User: What surface does this minibinder cover on its target, a C-type lysozyme inhibitor domain-containing protein from Sphingomonadales?

Target: MLAGCSGTDTADTSSNNQAEAPPVAMPPPIVASHTYRCVGGDVIYVDFLKDELSINVRQGSSGPSARLTAPAPDSTYAGNGMTLTVSGKDIDVREPGKPSRKCARA

Starting binder: SDRNRERYKRLIFRNYRRHYRVRGGRESRRDFRRFVEEVFEQNAEIRRYPDLFDDIMREWDRRQ

Predicted complex (target, then binder):
């Protein structure tokens, strides 16, 4: 079958199984996203994932995301040399070459 | 097959939109790219399609 066929042939009948494709593993979904404002003016965006053991962390609106993981819910997330601890509506972020940053949920 | 290739593209976009969009900020190409990279890392079958990663990124760009 040529790629990009726009359905002019009998192959149209095979398109009905899109939900039955081979199993595809996906990262855990995002279940919450929060913005944190740090002492010093930094803004940190955190996505909390459904597995309760992973977060995405982005520094600033255009920075790359980093995936951090924790061994248990409500413990410190770590990855890429960074750690992030959640305490209620606050976080404590630590990374190499920077002092720790206390940030409050906005 | 081309059918599976196109199904993988649809699944990636659908799952991103439903479950992975960035809240509180603009969606960015880098966030989407990272998501696609993670899907590719977890799925050996998807990695077997040459050019599929680039096709997905071009389609993202078209939709913006």
């Amino acid at each position: 079958m040529l790629a990009g066929c726009s359905g002019t042939d009998t192959a149209d009948t095979s398109s009905n199984n899109q939900a039955e494709a081979p199993p595809v593993a996906m990262p855990p979904p995002i279940v919450a996203s929060h913005t944190y404002r740090c002492v010093g003016g930094d803004v940190i965006y955190v996505d909390f994932l459904k597995d309760e053991l992973s977060i995405n962390v982005r520094q600033g609106s255009s920075g790359p995301s980093a995936r951090l993981t924790a061994p248990a819910p409500d413990s410190t997330y770590a990855g890429n040399g960074m750690t992030l601890t959640v305490s209620g509506k606050d976080i404590d972020v630590r990374e190499p070459g920077k002092p720790s940053r206390k940030c409050a949920r906005a | 097959s081309d059918r599976n290739r196109e199904r993988y593209k649809r699944l990636i976009f659908r799952n991103y939109r439903r479950h992975y969009r960035v809240r509180g900020g603009r969606e960015s190409r880098r966030d989407f790219r990272r998501f696609v990279e993670e899907v590719f890392e977890q799925n050996a079958e998807i990695r077997r399609y040459p050019d599929l990663f680039d096709d997905i990124m071009r389609e993202w760009d078209r939709r913006q």

Model: Mainly a proline-rich target loop, from V24 to I30, plus a patch around R67. The binder meets them with its first two helices. All structures and shifts in binding here are predictions, not measurements. Each variant is compared with the working design, meaning the best so far.

User: Would the R7E+E38W variant bind more weakly than the starting binder, or more strongly?

Model: More weakly, the prediction says. Binder R7 in helix 1 grazes target A21 and P22, while E38 in helix 2 forms a salt bridge with target R67. Tryptophan cannot keep that charge pair, but the variant has no reliable placement, and either change could be responsible.

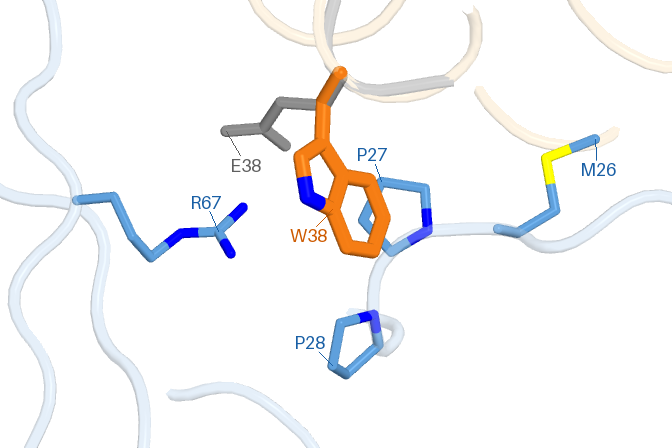
E38W is laid onto the earlier pose near target P27 and R67, with the old side chain gray, the new one orange and target residues blue. Dashes in these pictures mark polar contacts in a single prediction; the text follows the consensus of the predictions, so the two can differ.

User: Would H19E+A44G bind less well?

Model: Yes, it is predicted to bind less well. Binder H19 in helix 1 rests on target P29 and shares a backbone hydrogen bond with target I30, whereas A44 in helix 3 has no lasting contact. That makes H19E the likelier cause, though the new contacts are uncertain.

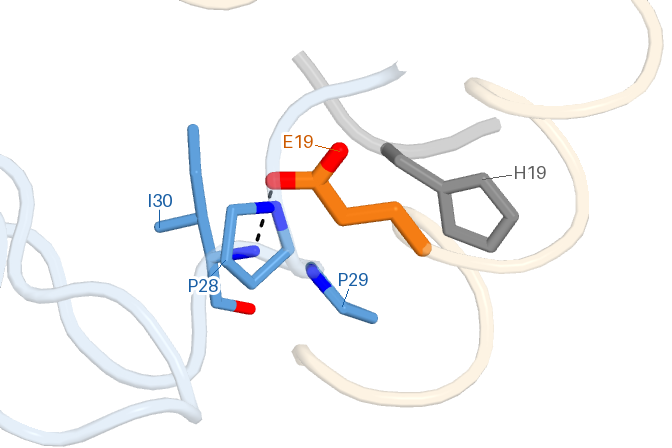
H19E is shown with target P28, P29 and I30.

User: Is Y8I+V39N an upgrade or a downgrade?

Model: A predicted downgrade. Binder Y8 in helix 1 lies against target V24, and V39 in helix 2 against target M26 and P27. The new arrangement is unclear, but polar asparagine plausibly suits that greasy surface poorly, and isoleucine has less reach than tyrosine.

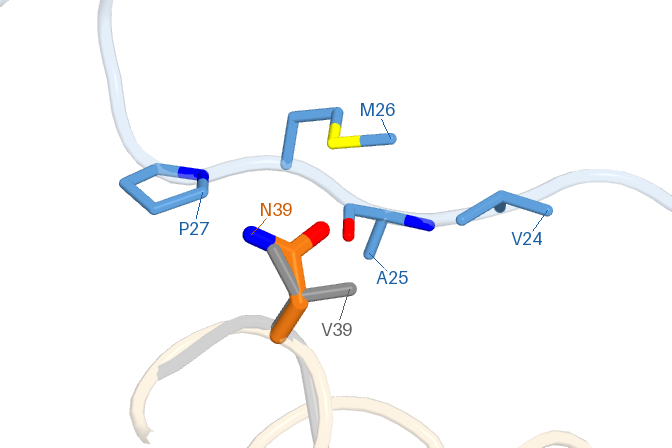
V39N is laid onto the earlier pose beside target V24 through P27.

User: How would binding shift with R34N+Q42L?

Model: It is expected to strengthen, and this becomes the working design. Both changes are in helix 2. Binder R34 hydrogen-bonds to the backbone of target S65 but puts positive charge near target R67; neutral N34 only brushes S65. Binder L42 packs against target A25, M26 and P27, which glutamine hardly touches. Less repulsion and better nonpolar packing may both help.

The binder also shifts. Its H19 gains packing with target I30 and a hydrogen bond to the P28 backbone, and its V22 meets target V31, while its Y20 lets go of target P27 and P28.

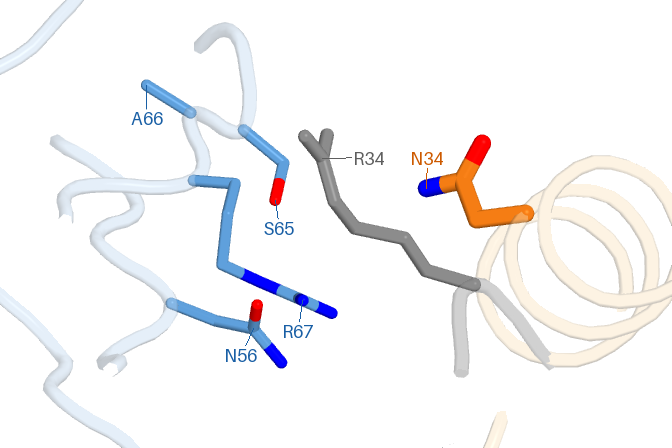
R34N is shown with target S65, A66 and R67.

User: Does L11M+E38N reduce the binder's hold?

Model: Yes, the predicted hold is greatly reduced. Binder L11 in helix 1 covers target V24, while E38 touches target P27 and pairs with R67. No dependable pose emerges; losing the charge, losing leucine's branched shape, or both could matter.

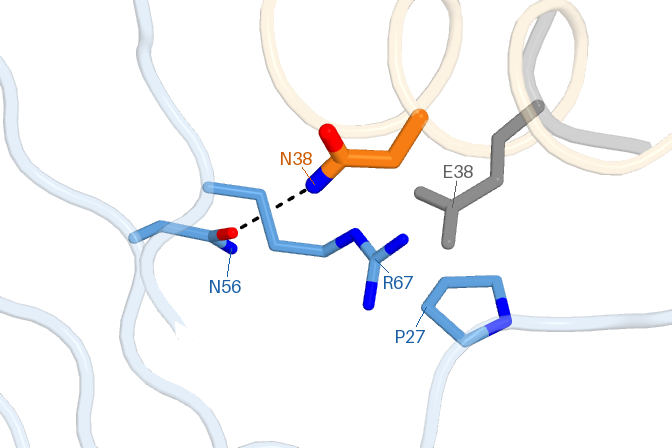
E38N is shown with target P27, N56 and R67.

User: How does R18E+E27I look for binding?

Model: Promising: computed binding improves, and both changes are kept. Binder position 18 in helix 1 skims target P29 with either side chain, and position 27, in a binder loop, has no steady contact before or after. Binder N34 settles against target S65, while R23 loses a salt bridge with target D47. These contacts do not explain the gain.

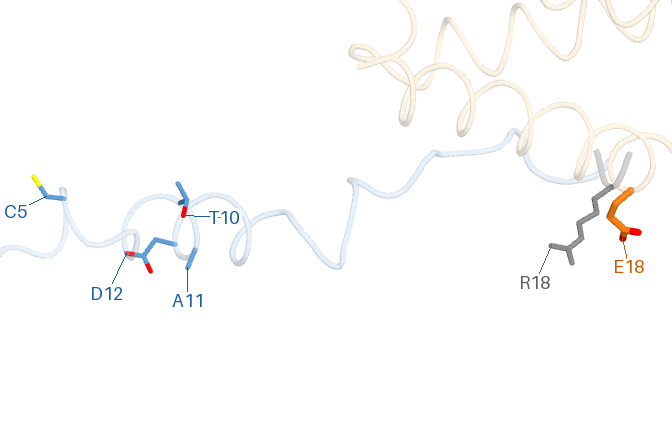
R18E is shown with target C5, T10, A11 and D12.

User: Would N15Q+H19K bind more weakly than the working design, or more strongly?

Model: Much more weakly, by prediction. Binder N15 in helix 1 leans on target M26. Binder H19 now nests among target P27, P29 and I30, with hydrogen bonds to the P28 and I30 backbone. Longer, more flexible side chains may fit badly here, although their placement is unresolved.

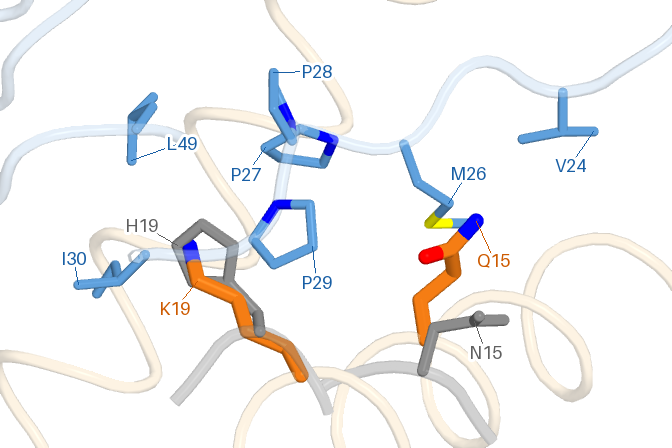
N15Q+H19K is laid onto the earlier pose beside target M26 through I30.

User: Would R7P+H19D bind less well?

Model: Yes, far less well in the model. In the working design, binder R7 packs against target A21 and hydrogen-bonds to the P22 backbone. Proline lacks arginine's hydrogen-bond donors and can distort a helix, while aspartate lacks histidine's ring. Without a trustworthy pose, both explanations remain inferences.

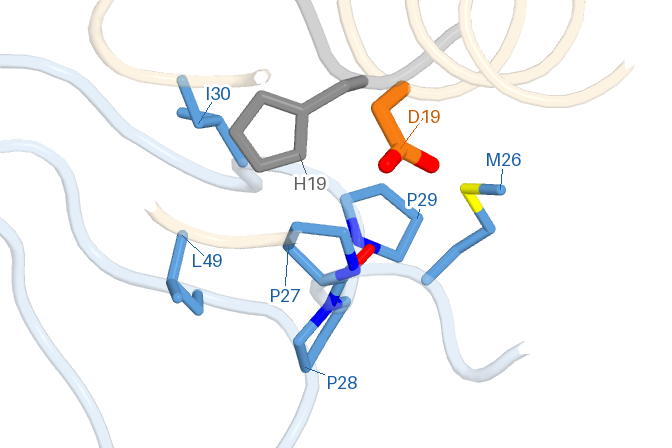
H19D is laid onto the earlier pose beside target M26 through I30.

User: Is H19S+L42E an upgrade or a downgrade?

Model: A large predicted downgrade. Binder S19 keeps target P29 and the backbone bond with I30, but loses the bond to P28 and the packing with P27 and I30. Binder E42 merely grazes target A25, giving up leucine's packing. Among other shifts, binder R23 regains its salt bridge with target D47, apparently too little to offset thinner contact along the loop.

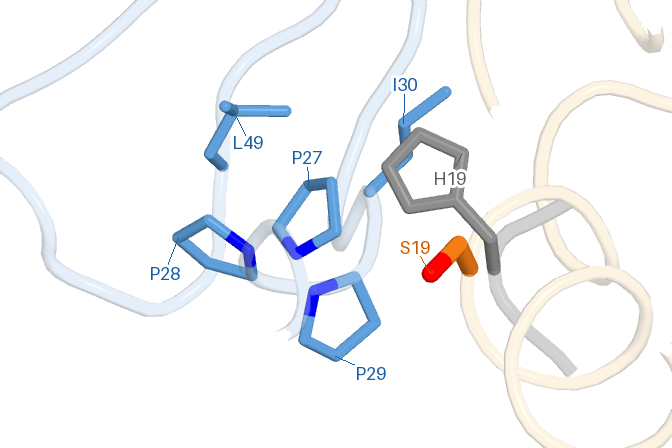
H19S is shown with target P27 through I30 and L49.

User: How would binding shift with V22F+R30N?

Model: It is expected to stay about the same, so the working design stands. In helix 1, binder V22 sits against target V31, whereas the bulkier F22 only skims target P29, I30 and V31. In helix 2, N30 still touches target S62 but loses arginine's hydrogen bonds to the S62 and G63 backbone, suggesting those are dispensable.

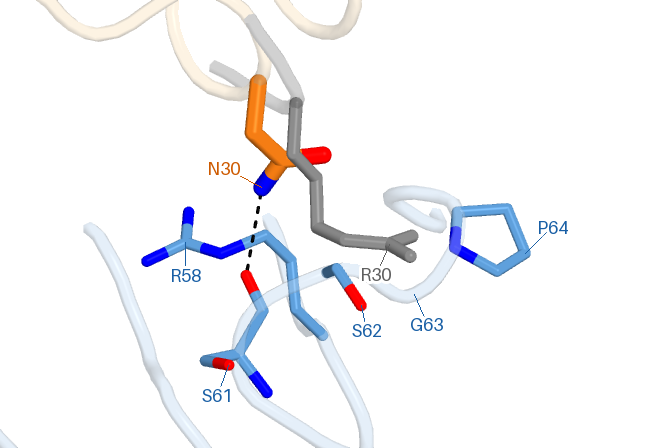
R30N is shown with target R58, S62 and G63.

User: Does L11M+H19M loosen the hold on the target?

Model: Yes, the modelled hold is much looser, with no clear binding position. Methionine is nonpolar, but it may not reproduce the fit of binder L11 on target V24, and it offers neither the ring nor the side-chain hydrogen-bond donor of binder H19.

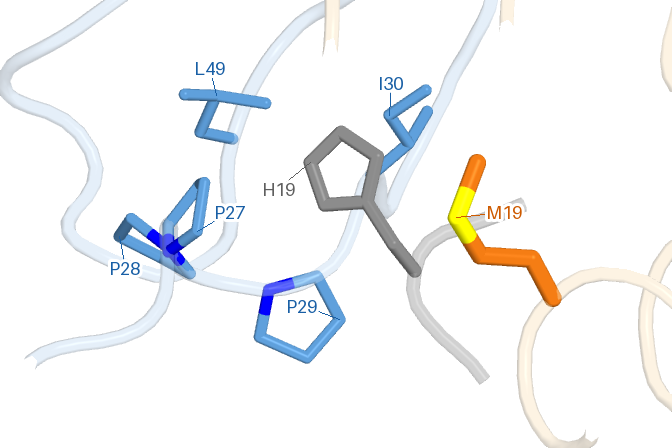
H19M is laid onto the earlier pose beside target P27 through I30.

User: How does L11F+Y20R look?

Model: Poor; predicted binding deteriorates sharply. In helix 1, binder L11 contacts target V24 and Y20 contacts target I30. Phenylalanine might crowd the first site, and arginine would bring charge to the nonpolar second, but the pose is too uncertain to tell.

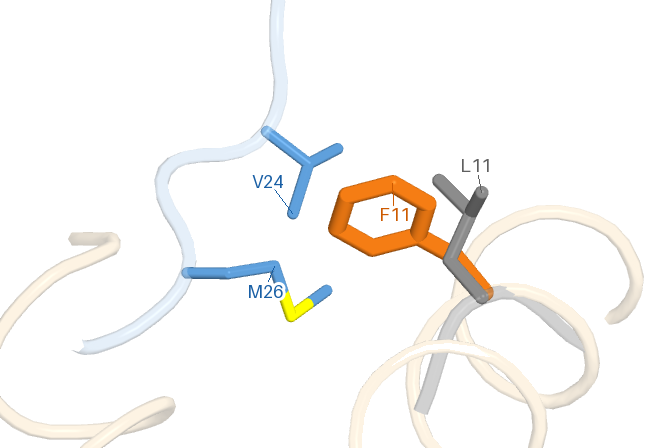
L11F is laid onto the earlier pose beside target V24 and M26.

User: Would R7Q+H19E bind more weakly or more strongly?

Model: Far more weakly, as computed. This replaces both the binder arginine at target A21 and P22 and the histidine at target P27 through I30. The new contacts cannot be assigned, but that uncharged stretch offers glutamate no positive partner, which may also bear on H19E+A44G.

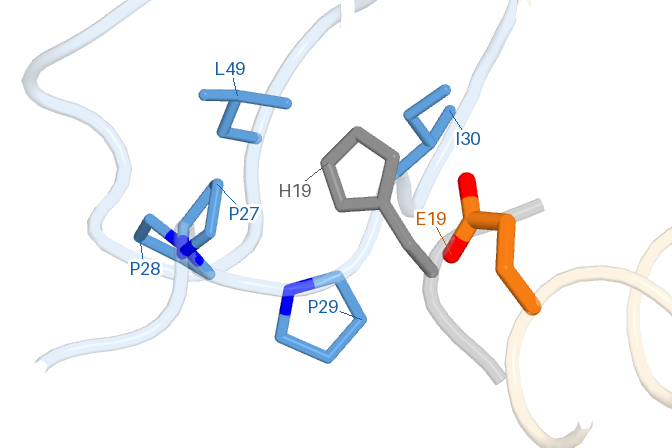
H19E is laid onto the earlier pose beside target P27 through I30.

User: Would F13L+N15E bind less well?

Model: Yes, it is predicted to bind much less well. Binder position 13 in helix 1 makes no steady contact either way, and E15 still touches target M26. However, the binder moves: its R7 and H19 lose their hydrogen bonds to target P22 and P28, while its L11 gains target M26 and its Y20 gains target P27. A longer side chain beside methionine may drive this, or F13L may alter the binder's own packing.

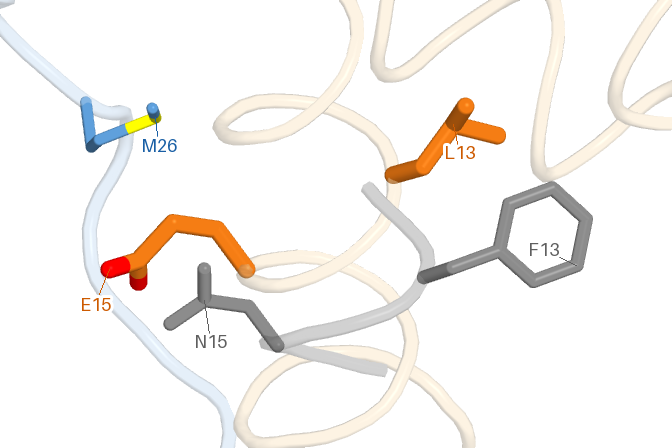
F13L+N15E is shown with target M26.

User: Is R7P+F35N an upgrade or a downgrade?

Model: A steep downgrade in the prediction, with no settled pose. Binder F35 in helix 2 lies against target P27, and aromatic rings generally pair well with proline. Asparagine would forfeit that pairing, while proline at binder position 7 may disturb helix 1.

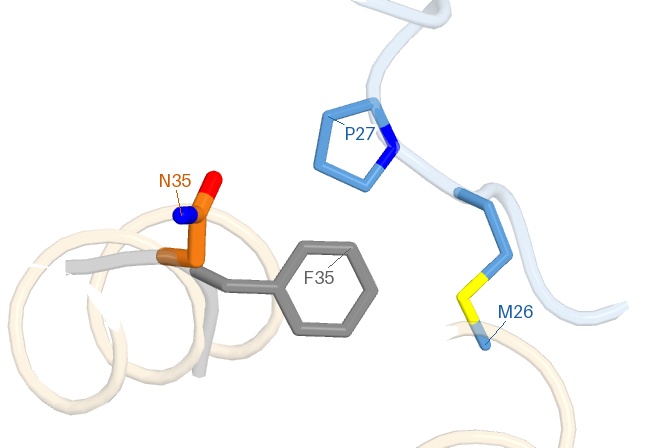
F35N is laid onto the earlier pose beside target M26 and P27.

User: How would binding shift with Y8M+H19V?

Model: It is expected to weaken greatly. The binder gives up two rings, Y8 against target V24 and H19 against target P27 through I30. Valine's short side chain cannot hydrogen-bond to the target P28 backbone, which may contribute, though the new contacts are undetermined.

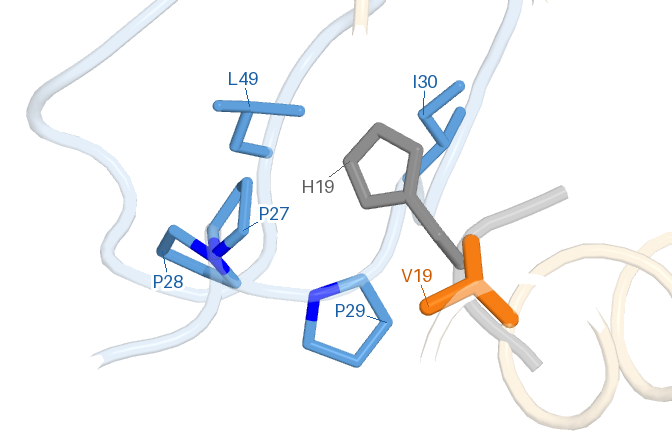
H19V is laid onto the earlier pose beside target P27 through I30.

User: Does R30G+E38W reduce the binder's hold?

Model: No, the predicted hold becomes far firmer, and both changes join the working design. Binder G30 gives up arginine's contacts with target S62 and G63. Binder E38 by now only packs against target P27, whereas W38 spans P27 and P28 in the target's loop and L49, S54 and R67 in its strands. Binder E41 gains a salt bridge with target R67, and R23 reaches target I30, though H19 and N34 lose their packing with target P29 and S65, respectively.

The broad ring plausibly helps by bridging loop and strands, but neither change appears alone. E38W also features in R7E+E38W, a predicted loss, so its value probably depends on the accompanying change or the surrounding design.

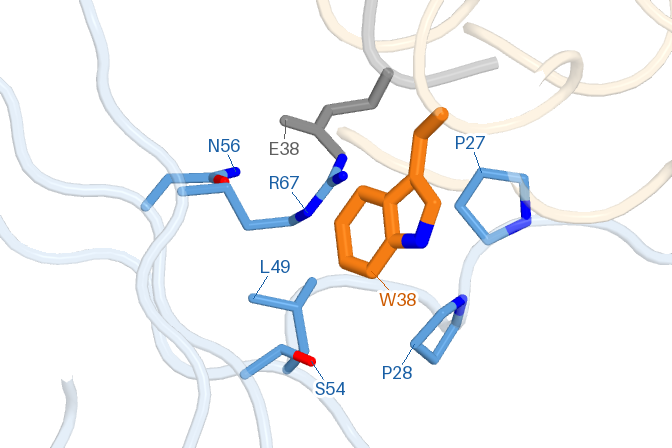
E38W is shown with target P27, P28, L49, S54 and R67.

User: Which design is best overall?

Model: The one carrying R18E+E27I+R30G+R34N+E38W+Q42L, which is predicted to bind far better than the starting binder, with a confidently modelled interface.

Final binder: SDRNRERYKRLIFRNYREHYRVRGGRISRGDFRNFVEWVFELNAEIRRYPDLFDDIMREWDRRQ

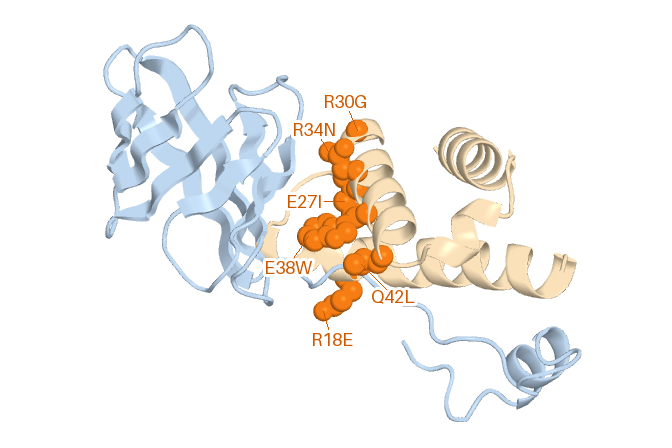
The final complex has the target pale blue and the binder pale orange, with side chains that differ from the start as orange spheres.

User: What does this target want from a binder?

Model: The predictions favor close, mostly nonpolar cover along its proline-rich loop, though paired changes leave each position's share an inference. In binder helix 1, that means Y8 and L11 on target V24, a compact N15 on target M26, and Y20 on target I30. Binder R7 and H19 add hydrogen bonds to the target backbone, and every variant replacing that histidine is predicted to be weaker.

In binder helix 2, they favor aromatic F35 on target P27, nonpolar V39 and L42 around target M26, and a broad W38 joining loop to strands, with acidic E41 facing target R67. They argue against proline at binder position 7, methionine or phenylalanine at 11, longer side chains at 15, polar ones at 35, 39 and 42, and positive charge beside target R67.